User: The target is a PAS domain-containing protein from Bacillota: MSDTEYFDFFKGIVDSEEGPIVICNLDYRIVYANPAANTYYSTVSPLEGKLLESLMDEEMMSKVVMSVEWFKEDKKNNKVYALHDSKHNVDMYILAIRKHNEKLIGFYGRREDRNPDRGRQFDLD

The starting design is an antibody Fv: VH: QVQLQESGPGLVKPSETLSLTCTVSGFSVSDAVWHWVRQAPGKGLEWLGVIVKDGDTDYNTPFTSRLTISVDTSKNQFSLKLSSVTAADTAVYYCARGAMLYIDHWGQGTLVTVSS VL: EIVLTQSPDFQSVTPKEKVTITCRASQSVYNLLHWYQQKPDQSPKLLIKHASELISGIPSRFSGSGSGTDFTLTINSLEAEDAATYYCQQMLKNRMTFGQGTKLEIK

The predicted pose of the binder on its target:
């Protein structure tokens, strides 16, 4: 599989997520944002190349910075529960990105919708 | 109670290696990050470096070629080696326990004089 | 490197006065700015973490405020025992830096 084919597969996984995903390097610069993220932050879109602080207030940036510093302290530290949005019943997480499962190279934010799925299970007709 | 105590020679000759040990009591050296900070007489605080739980180190730029920080878990200690010292390295040296981006415990400090 | 600049470098103060020490960062450190007290011939002691969180056992006359680049340490009613040098500190970008220090002396 070529590097382009790998990129297409992994990008496709990230892009198919319904929630916003924002991927940053260790300088807190956005290196990729999925379509949902660009929609969610539409007033500052496109997100790629921007500093994360252009999307976040100082309180949230402090949490992000502390999370990344915690990732740097131990390679076993990989996920932070950042906050719960009670209005939408969504949990927000900050996760480490590591090269070869060791070297920290970045981080990403994602959300988990805690609402039950109300759709019919497996119905193609 | 967490206690940190620096030990090592108080006098080091120019061009030699300054070597200090911090003995940790009441806490496992494996469970935190550890800093070395120094203070030249009458001057401010200068950060030297840190060692994190997995053994990675990060050194202040002026010291990257001369500084080694290491941990000895069997003795519950961590150590500083600073090579090729000069009179400018005369200072009180502190070991310290790191918390999230700050220092929550300091050793008593030990004066190291670099003199012929 | 994030430079922390304190003001003033030195202040001679009368007991019971309000004392204000400032720390300015060369770029935003959010609320991740900490304050230490160092009495003569002693090790530094943590007073305040995260700009405004007073450490357990530190007298309530000490307080901190600020975010971003501008921070303040306040001693509301100075006591004689508060004669010391005060330092601000940050550790973003893997680099711990301290302000140059502010020395308080009793008149």
């Amino acid at each position: 599989m070529s590097d382009t084919e790998y990129f297409d597969f992994f990008k496709g996984i990230v892009d198919s997520e319904e929630g916003p995903i924002v991927i940053c390097n260790l300088d807190y610069r956005i290196v990729y944002a999925n379509p949902a993220a660009n929609t969610y932050y539409s007033t500052v879109s496109p997100l790629e190349g921007k500093l994360l602080e252009s999307l976040m207030d100082e309180e949230m940036m402090s949490k992000v910075v502390m999370s990344v510093e915690w990732f740097k302290e131990d390679k076993k530290n990989n996920k932070v529960y950042a906050l719960h949005d009670s209005k939408h019943n969504v949990d927000m997480y900050i996760l480490a990105i590591r090269k070869h499962n060791e070297k920290l190279i970045g981080f990403y934010g994602r959300r988990e919708d805690r609402n039950p799925d109300r759709g019919r299970q497996f119905d193609l007709d | 109670q967490v206690q940190l105590q620096e030990s090592g020679p108080g006098l080091v000759k120019p061009s030699e290696t300054l070597s200090l040990t911090c003995t940790v009591s009441g806490f496992s050296v494996s469970d935190a990050v550890w800093h070395w900070v120094r203070q030249a007489p009458g001057k401010g605080l200068e950060w030297l470096g840190v060692i994190v739980k997995d053994g990675d180190t990060d050194y202040n730029t002026p010291f990257t070629s001369r500084l080694t920080i290491s941990v000895d878990t069997s003795k519950n200690q961590f150590s500083l080696k600073l090579s090729s010292v000069t009179a400018a390295d005369t200072a009180v040296y502190y070991c310290a326990r790191g918390a999230m981006l700050y220092i929550d415990h300091w050793g008593q400090g030990t004066l190291v004089t670099v003199s012929s | 490197e994030i430079v922390l600049t304190q003001s003033p470098d030195f202040q001679s103060v009368t007991p019971k006065e309000k004392v204000t020490i400032t720390c300015r960062a060369s770029q935003s450190v959010y609320n991740l700015l900490h304050w230490y007290q160092q009495k003569p011939d002693q090790s530094p002691k943590l007073l305040i973490k995260h700009a405004s969180e007073l450490i357990s056992g530190i007298p309530s006359r000490f307080s901190g405020s600020g975010s971003g680049t501008d921070f303040t340490l306040t001693i509301n009613s100075l006591e004689a025992e508060d004669a010391a040098t005060y330092y601000c500190q940050q550790m973003l970008k893997n680099r711990m830096t301290f302000g140059q220090g502010t020395k308080l002396e009793i008149k």

How does it sit on the target?

Expert: All structures and binding effects here are computed estimates that experiments would have to confirm. Numbering runs sequentially along each chain rather than following an antibody scheme.

The Fv covers a mostly helical surface where glutamates flank hydrophobic residues. Light-chain Y30, L32 and H50 together cover target M61, S62, V65 and M66, while heavy-chain M100 and L101 meet target M66, E69 and W70. Heavy-chain CDR-H2 reaches target E73 and the loop residues D74 and K75.

User: The first step is heavy-chain V52L in CDR-H2, where valine rests against target E73. Does it make a better binder?

Expert: No, it is predicted to be no different. Leucine only grazes target K72, and heavy-chain D54 loses both a hydrogen bond and a like-charge encounter with the target loop. Those changes may offset each other. The starting design stays.

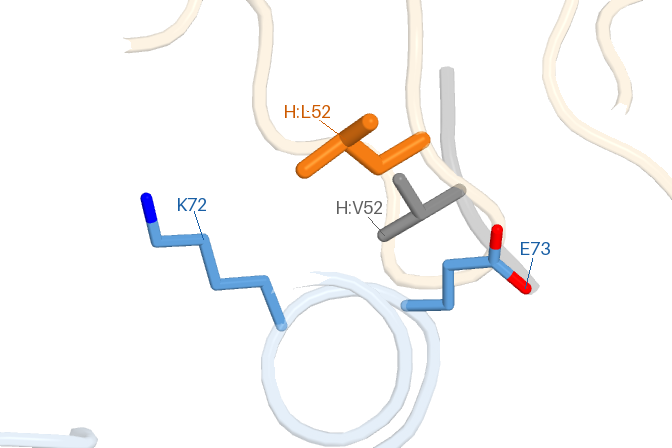
Heavy-chain V52L near target K72 and E73, with the old side chain gray, the new one orange and target residues blue. Dashes in these pictures mark polar contacts in a single prediction; the description keeps to bonds found in a majority of the models.

User: Light-chain S28 in CDR-L1 brushes target E58. Is the S28T variant predicted to bind more strongly?

Expert: No, it appears comparable. Threonine makes only glancing contact with target E53 and E58, so its extra methyl group probably buries little surface. Serine stays.

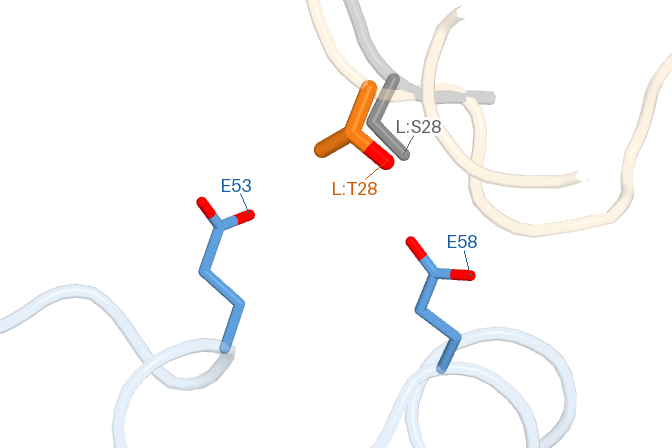
Light-chain S28T near target E53 and E58.

User: Light-chain N31 in CDR-L1 hydrogen-bonds to target S62 through both backbone and side chain. What is your best estimate of whether N31L strengthens, weakens or preserves binding?

Expert: It strengthens binding greatly, by this estimate. Leucine keeps the backbone bond, gives up the side-chain bond and lies against target E59. Light-chain Y30 also settles against target E53, while heavy-chain V52 eases away from target E73. Covering the carbon stretch of a glutamate may be worth more than a hydrogen bond that competes with water. This becomes the best design so far.

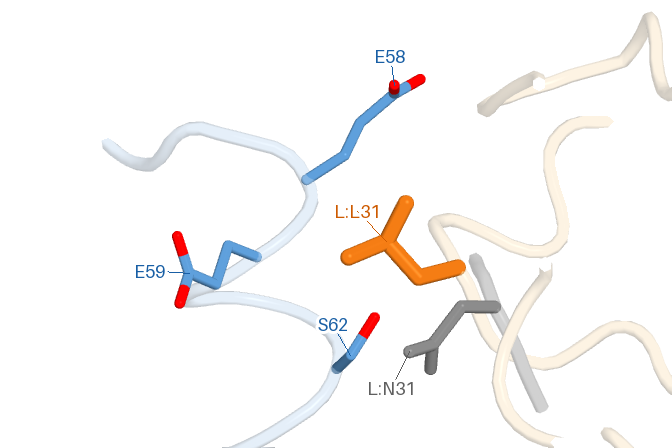
Light-chain N31L with target E58, E59 and S62.

User: Heavy-chain M100 in CDR-H3 now contacts target M66, E69 and W70. Should M100I go into the affinity-maturation round?

Expert: Yes, it seems to boost predicted binding. Isoleucine holds on to target M66 and W70 and lets go of E69. No added contact explains the gain, though a branched, less flexible side chain may cost less to fix in place. M100I is carried forward with light-chain N31L.

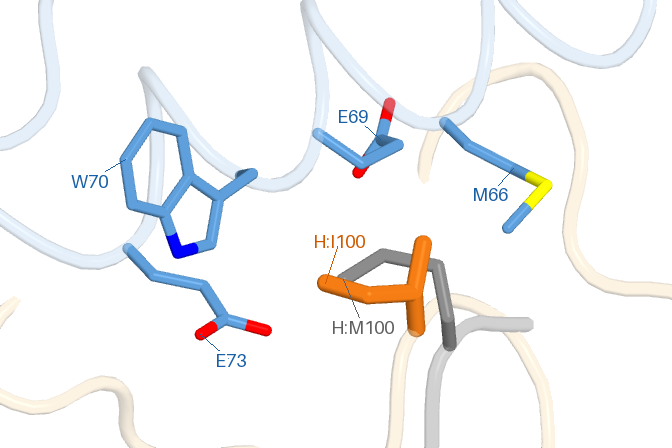
Heavy-chain M100I with target M66, E69, W70 and E73.

User: Light-chain L32 in CDR-L1 sits against target S62, V65 and M66. Can you tell me whether L32H improves affinity?

Expert: No, predicted affinity drops. Histidine touches the same residues and adds a hydrogen bond to the backbone of target S62. However, light-chain L31 leaves target E59, and heavy-chain K53 loses a salt bridge to target E73. A polar ring probably suits this hydrophobic patch less well, so leucine stays.

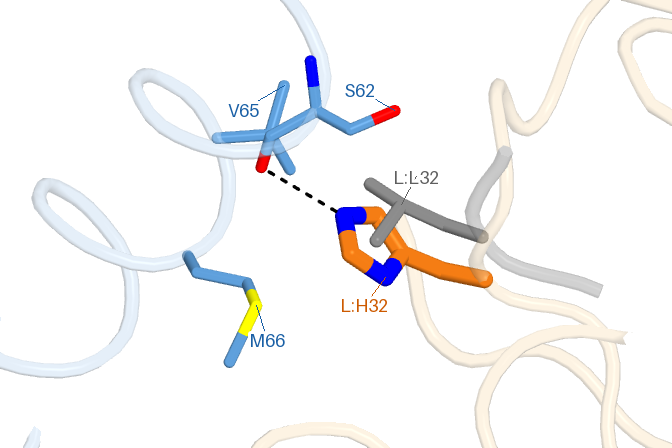
Light-chain L32H with target S62, V65 and M66.

User: Light-chain L31 leans on target E59 and bonds through its backbone to target S62. Does L31G make a better binder?

Expert: No, a worse one, by prediction. Glycine preserves the backbone bond but has no side chain to cover target E59, and a new hydrogen bond from light-chain S28 to target E58 does not compensate. This suggests that the leucine side chain itself matters, although glycine may also loosen the loop. Leucine is kept.

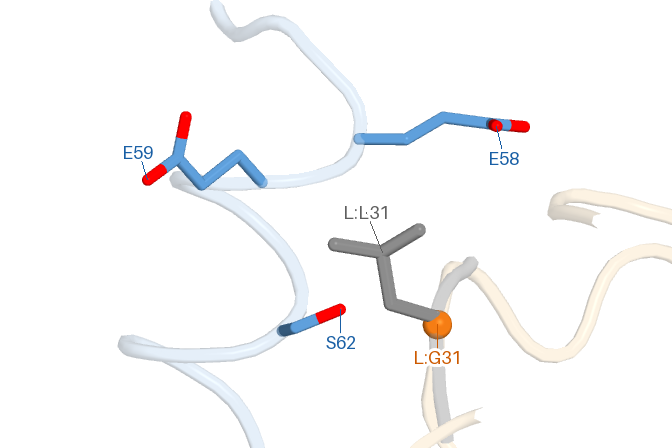
Light-chain L31G with target E58, E59 and S62.

User: Heavy-chain I100 touches target M66 and W70. Is the I100Y variant predicted to bind more strongly?

Expert: No, it appears to bind more weakly. Tyrosine lies against target E69, K72 and E73 instead, with a backbone hydrogen bond to E73, and the heavy-chain K53 salt bridge disappears. The ring may be too bulky to sit where isoleucine does. Isoleucine remains.

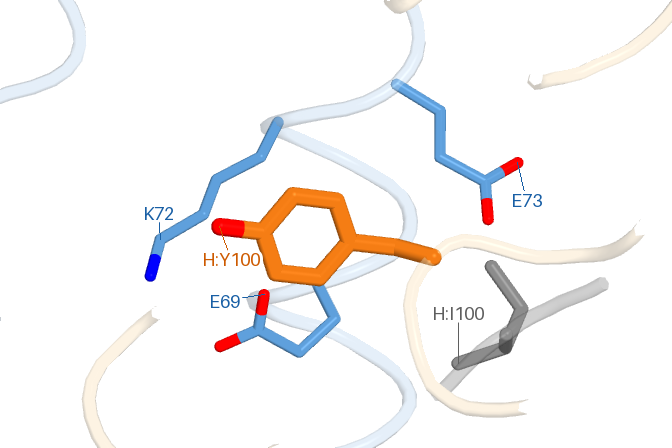
Heavy-chain I100Y near target E69, K72 and E73, with the old binder laid onto the new pose.

User: Heavy-chain K53 in CDR-H2 forms a salt bridge and a backbone-to-backbone hydrogen bond with target E73. Would you estimate that K53P strengthens, weakens or preserves binding?

Expert: It preserves binding, by this estimate. Proline loses both interactions and only skims target E73, so the contacts do not explain the tie. Perhaps exposed polar bonds are worth little here, or a stiffer loop compensates. The best design so far keeps lysine.

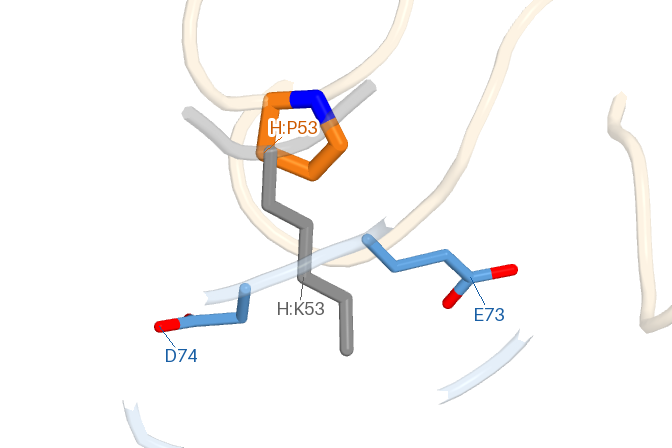
Heavy-chain K53P beside target E73 and D74.

User: The next step is heavy-chain I100L, again replacing the isoleucine that meets target M66 and W70. Should it go into the maturation round?

Expert: It is optional, as predicted binding seems unaffected. Leucine keeps those contacts and adds target E69. Methionine also reaches E69, so branching or lower flexibility seems a likelier advantage at this position than avoiding that glutamate. Isoleucine stays.

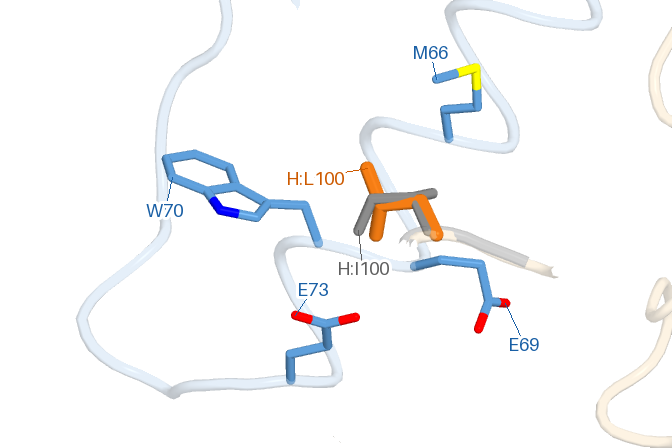
Heavy-chain I100L with target M66, E69, W70 and E73.

User: Light-chain Y30 in CDR-L1 hydrogen-bonds to target E53 and lies across E53, E58, M61 and V65. Can you tell me whether Y30F improves affinity?

Expert: No, predicted affinity is steady. Phenylalanine loses the hydrogen bond but covers the same residues, which suggests that the ring does most of the work. Tyrosine is retained.

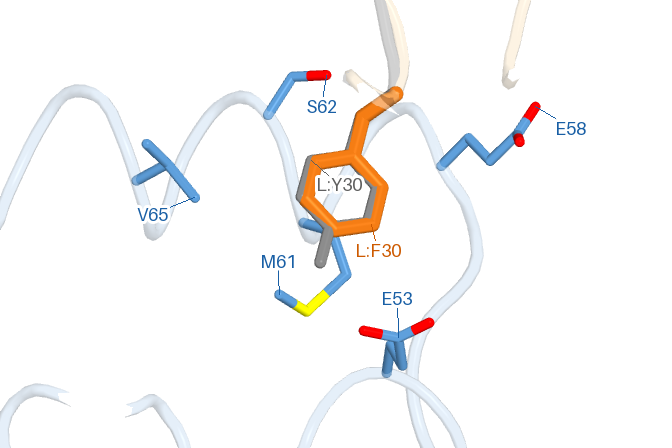
Light-chain Y30F with target E53, E58, M61, S62 and V65.

User: Heavy-chain V52 now only grazes target K72 and E73. Does V52F make a better binder?

Expert: No, it is predicted to be no different. Phenylalanine just reaches target E69. As with leucine, the extra bulk seems to find no surface to settle on, so valine stays.

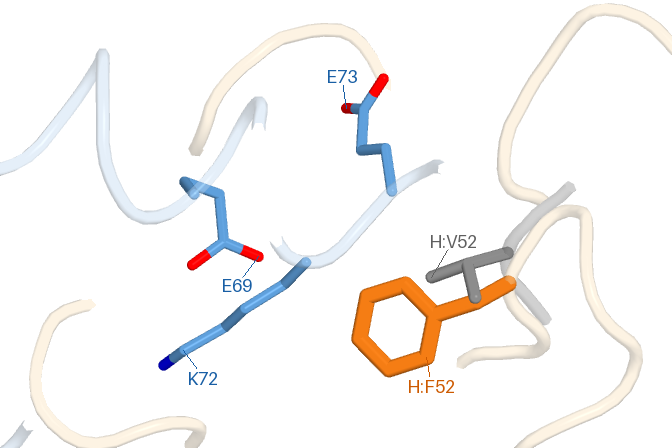
Heavy-chain V52F near target E69, K72 and E73.

User: Heavy-chain D58 in CDR-H2 has no consistent contact with the target. Is the D58Y variant predicted to bind more strongly?

Expert: Yes, it appears to bind more strongly. Tyrosine itself only brushes target K72, but other contacts shift. Heavy-chain I100 moves from target M66 and W70 to K72 and gains a backbone hydrogen bond to E73. Heavy-chain K53 trades its salt bridge for contact with target D74. The gain may come from this rearrangement or from removing a negative charge near an acidic surface. D58Y joins the best design so far.

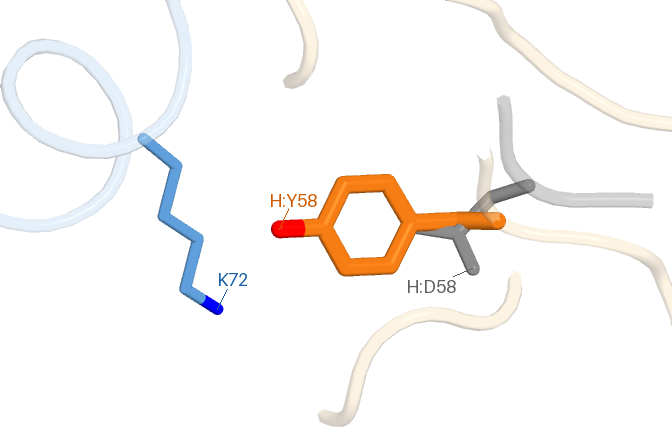
Heavy-chain D58Y near target K72.

User: Heavy-chain A99 in CDR-H3 lightly touches target E73. What is your estimate of whether A99V strengthens, weakens or preserves binding?

Expert: It weakens binding, by this estimate. Valine makes no lasting target contact. Heavy-chain I100 shifts back from target K72 to M66 and W70. Heavy-chain K53 and D54 lose close contact with target D74 and K75 respectively, although D54 gains a backbone bond to target E73. The larger side chain probably nudges both loops out of position. Alanine stays.

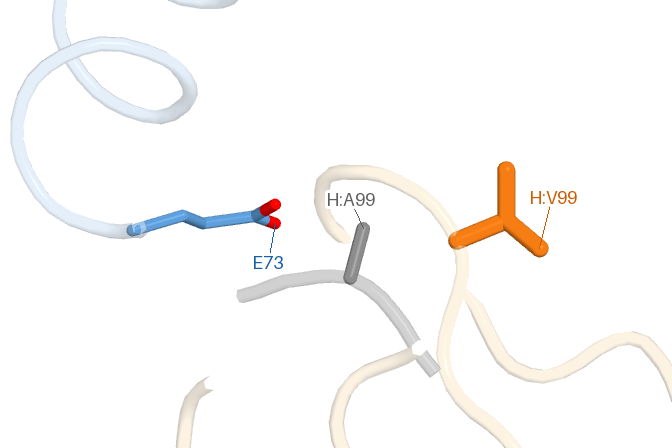
Heavy-chain A99V near target E73.

User: Heavy-chain L101 in CDR-H3 nestles against target M66 and E69. Should L101F go into the maturation round?

Expert: No, it seems to undermine predicted binding severely. Phenylalanine keeps target E69 but loses M66, and a new contact between light-chain L92 and target V65 does not rescue it. A broad, rigid ring probably cannot fit against the helix as leucine does. Leucine is kept.

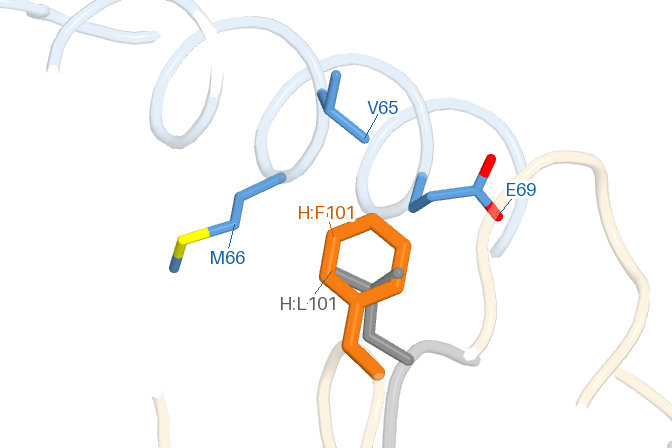
Heavy-chain L101F with target V65, M66 and E69.

User: Heavy-chain Y58 brushes target K72. Can you tell me whether Y58E improves affinity?

Expert: No, predicted affinity drops. Glutamate finds no stable partner, even in target K72. Both acidic residues tried here rank below tyrosine, which could reflect repulsion from the acidic surface or a benefit of the ring itself. Tyrosine stays.

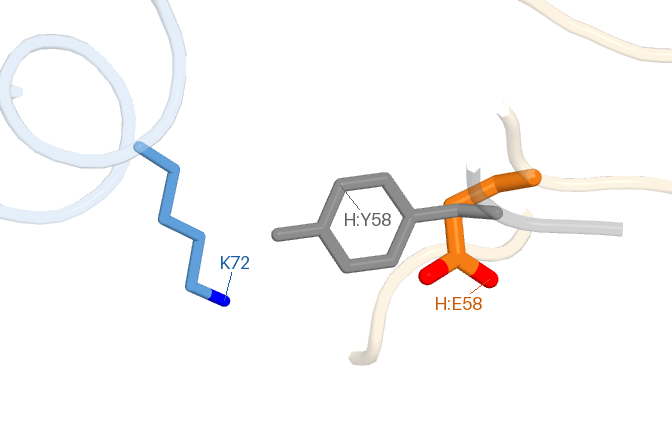
Heavy-chain Y58E near target K72.

User: Which design ranks best overall?

Expert: The variant with the replacements light-chain N31L, heavy-chain M100I and heavy-chain D58Y ranks far above the start, and its interface is predicted with confidence.

Its sequence is: VH: QVQLQESGPGLVKPSETLSLTCTVSGFSVSDAVWHWVRQAPGKGLEWLGVIVKDGDTYYNTPFTSRLTISVDTSKNQFSLKLSSVTAADTAVYYCARGAILYIDHWGQGTLVTVSS VL: EIVLTQSPDFQSVTPKEKVTITCRASQSVYLLLHWYQQKPDQSPKLLIKHASELISGIPSRFSGSGSGTDFTLTINSLEAEDAATYYCQQMLKNRMTFGQGTKLEIK

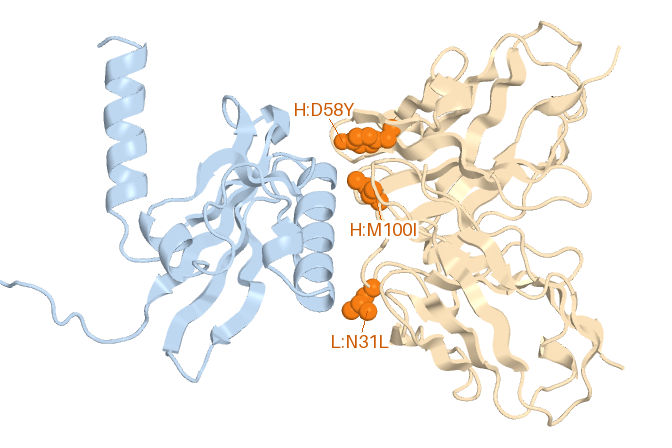
The whole final complex, with the target pale blue, the binder pale orange and side chains that differ from the start as orange spheres.

User: What does this target want from a binder?

Expert: The predictions favor well-fitted nonpolar side chains along its helical face, despite the many glutamates. In the light chain, that means an aromatic ring at 30 over target M61 and V65, leucine at 31 against target E59, and leucine at 32 over target V65 and M66.

In the heavy chain, they favor leucine at 101 against target M66 and E69, isoleucine or leucine at 100, a small alanine at 99, and tyrosine at 58 near target K72. Heavy-chain 52 and 53 and light-chain 28 tolerate the replacements tried without gaining from them.

The predictions argue against aromatic rings at heavy-chain 100 and especially 101, extra bulk at heavy-chain 99, an acid at heavy-chain 58, glycine at light-chain 31 and histidine at light-chain 32. On this surface, side-chain fit appears to matter more than an extra hydrogen bond or salt bridge.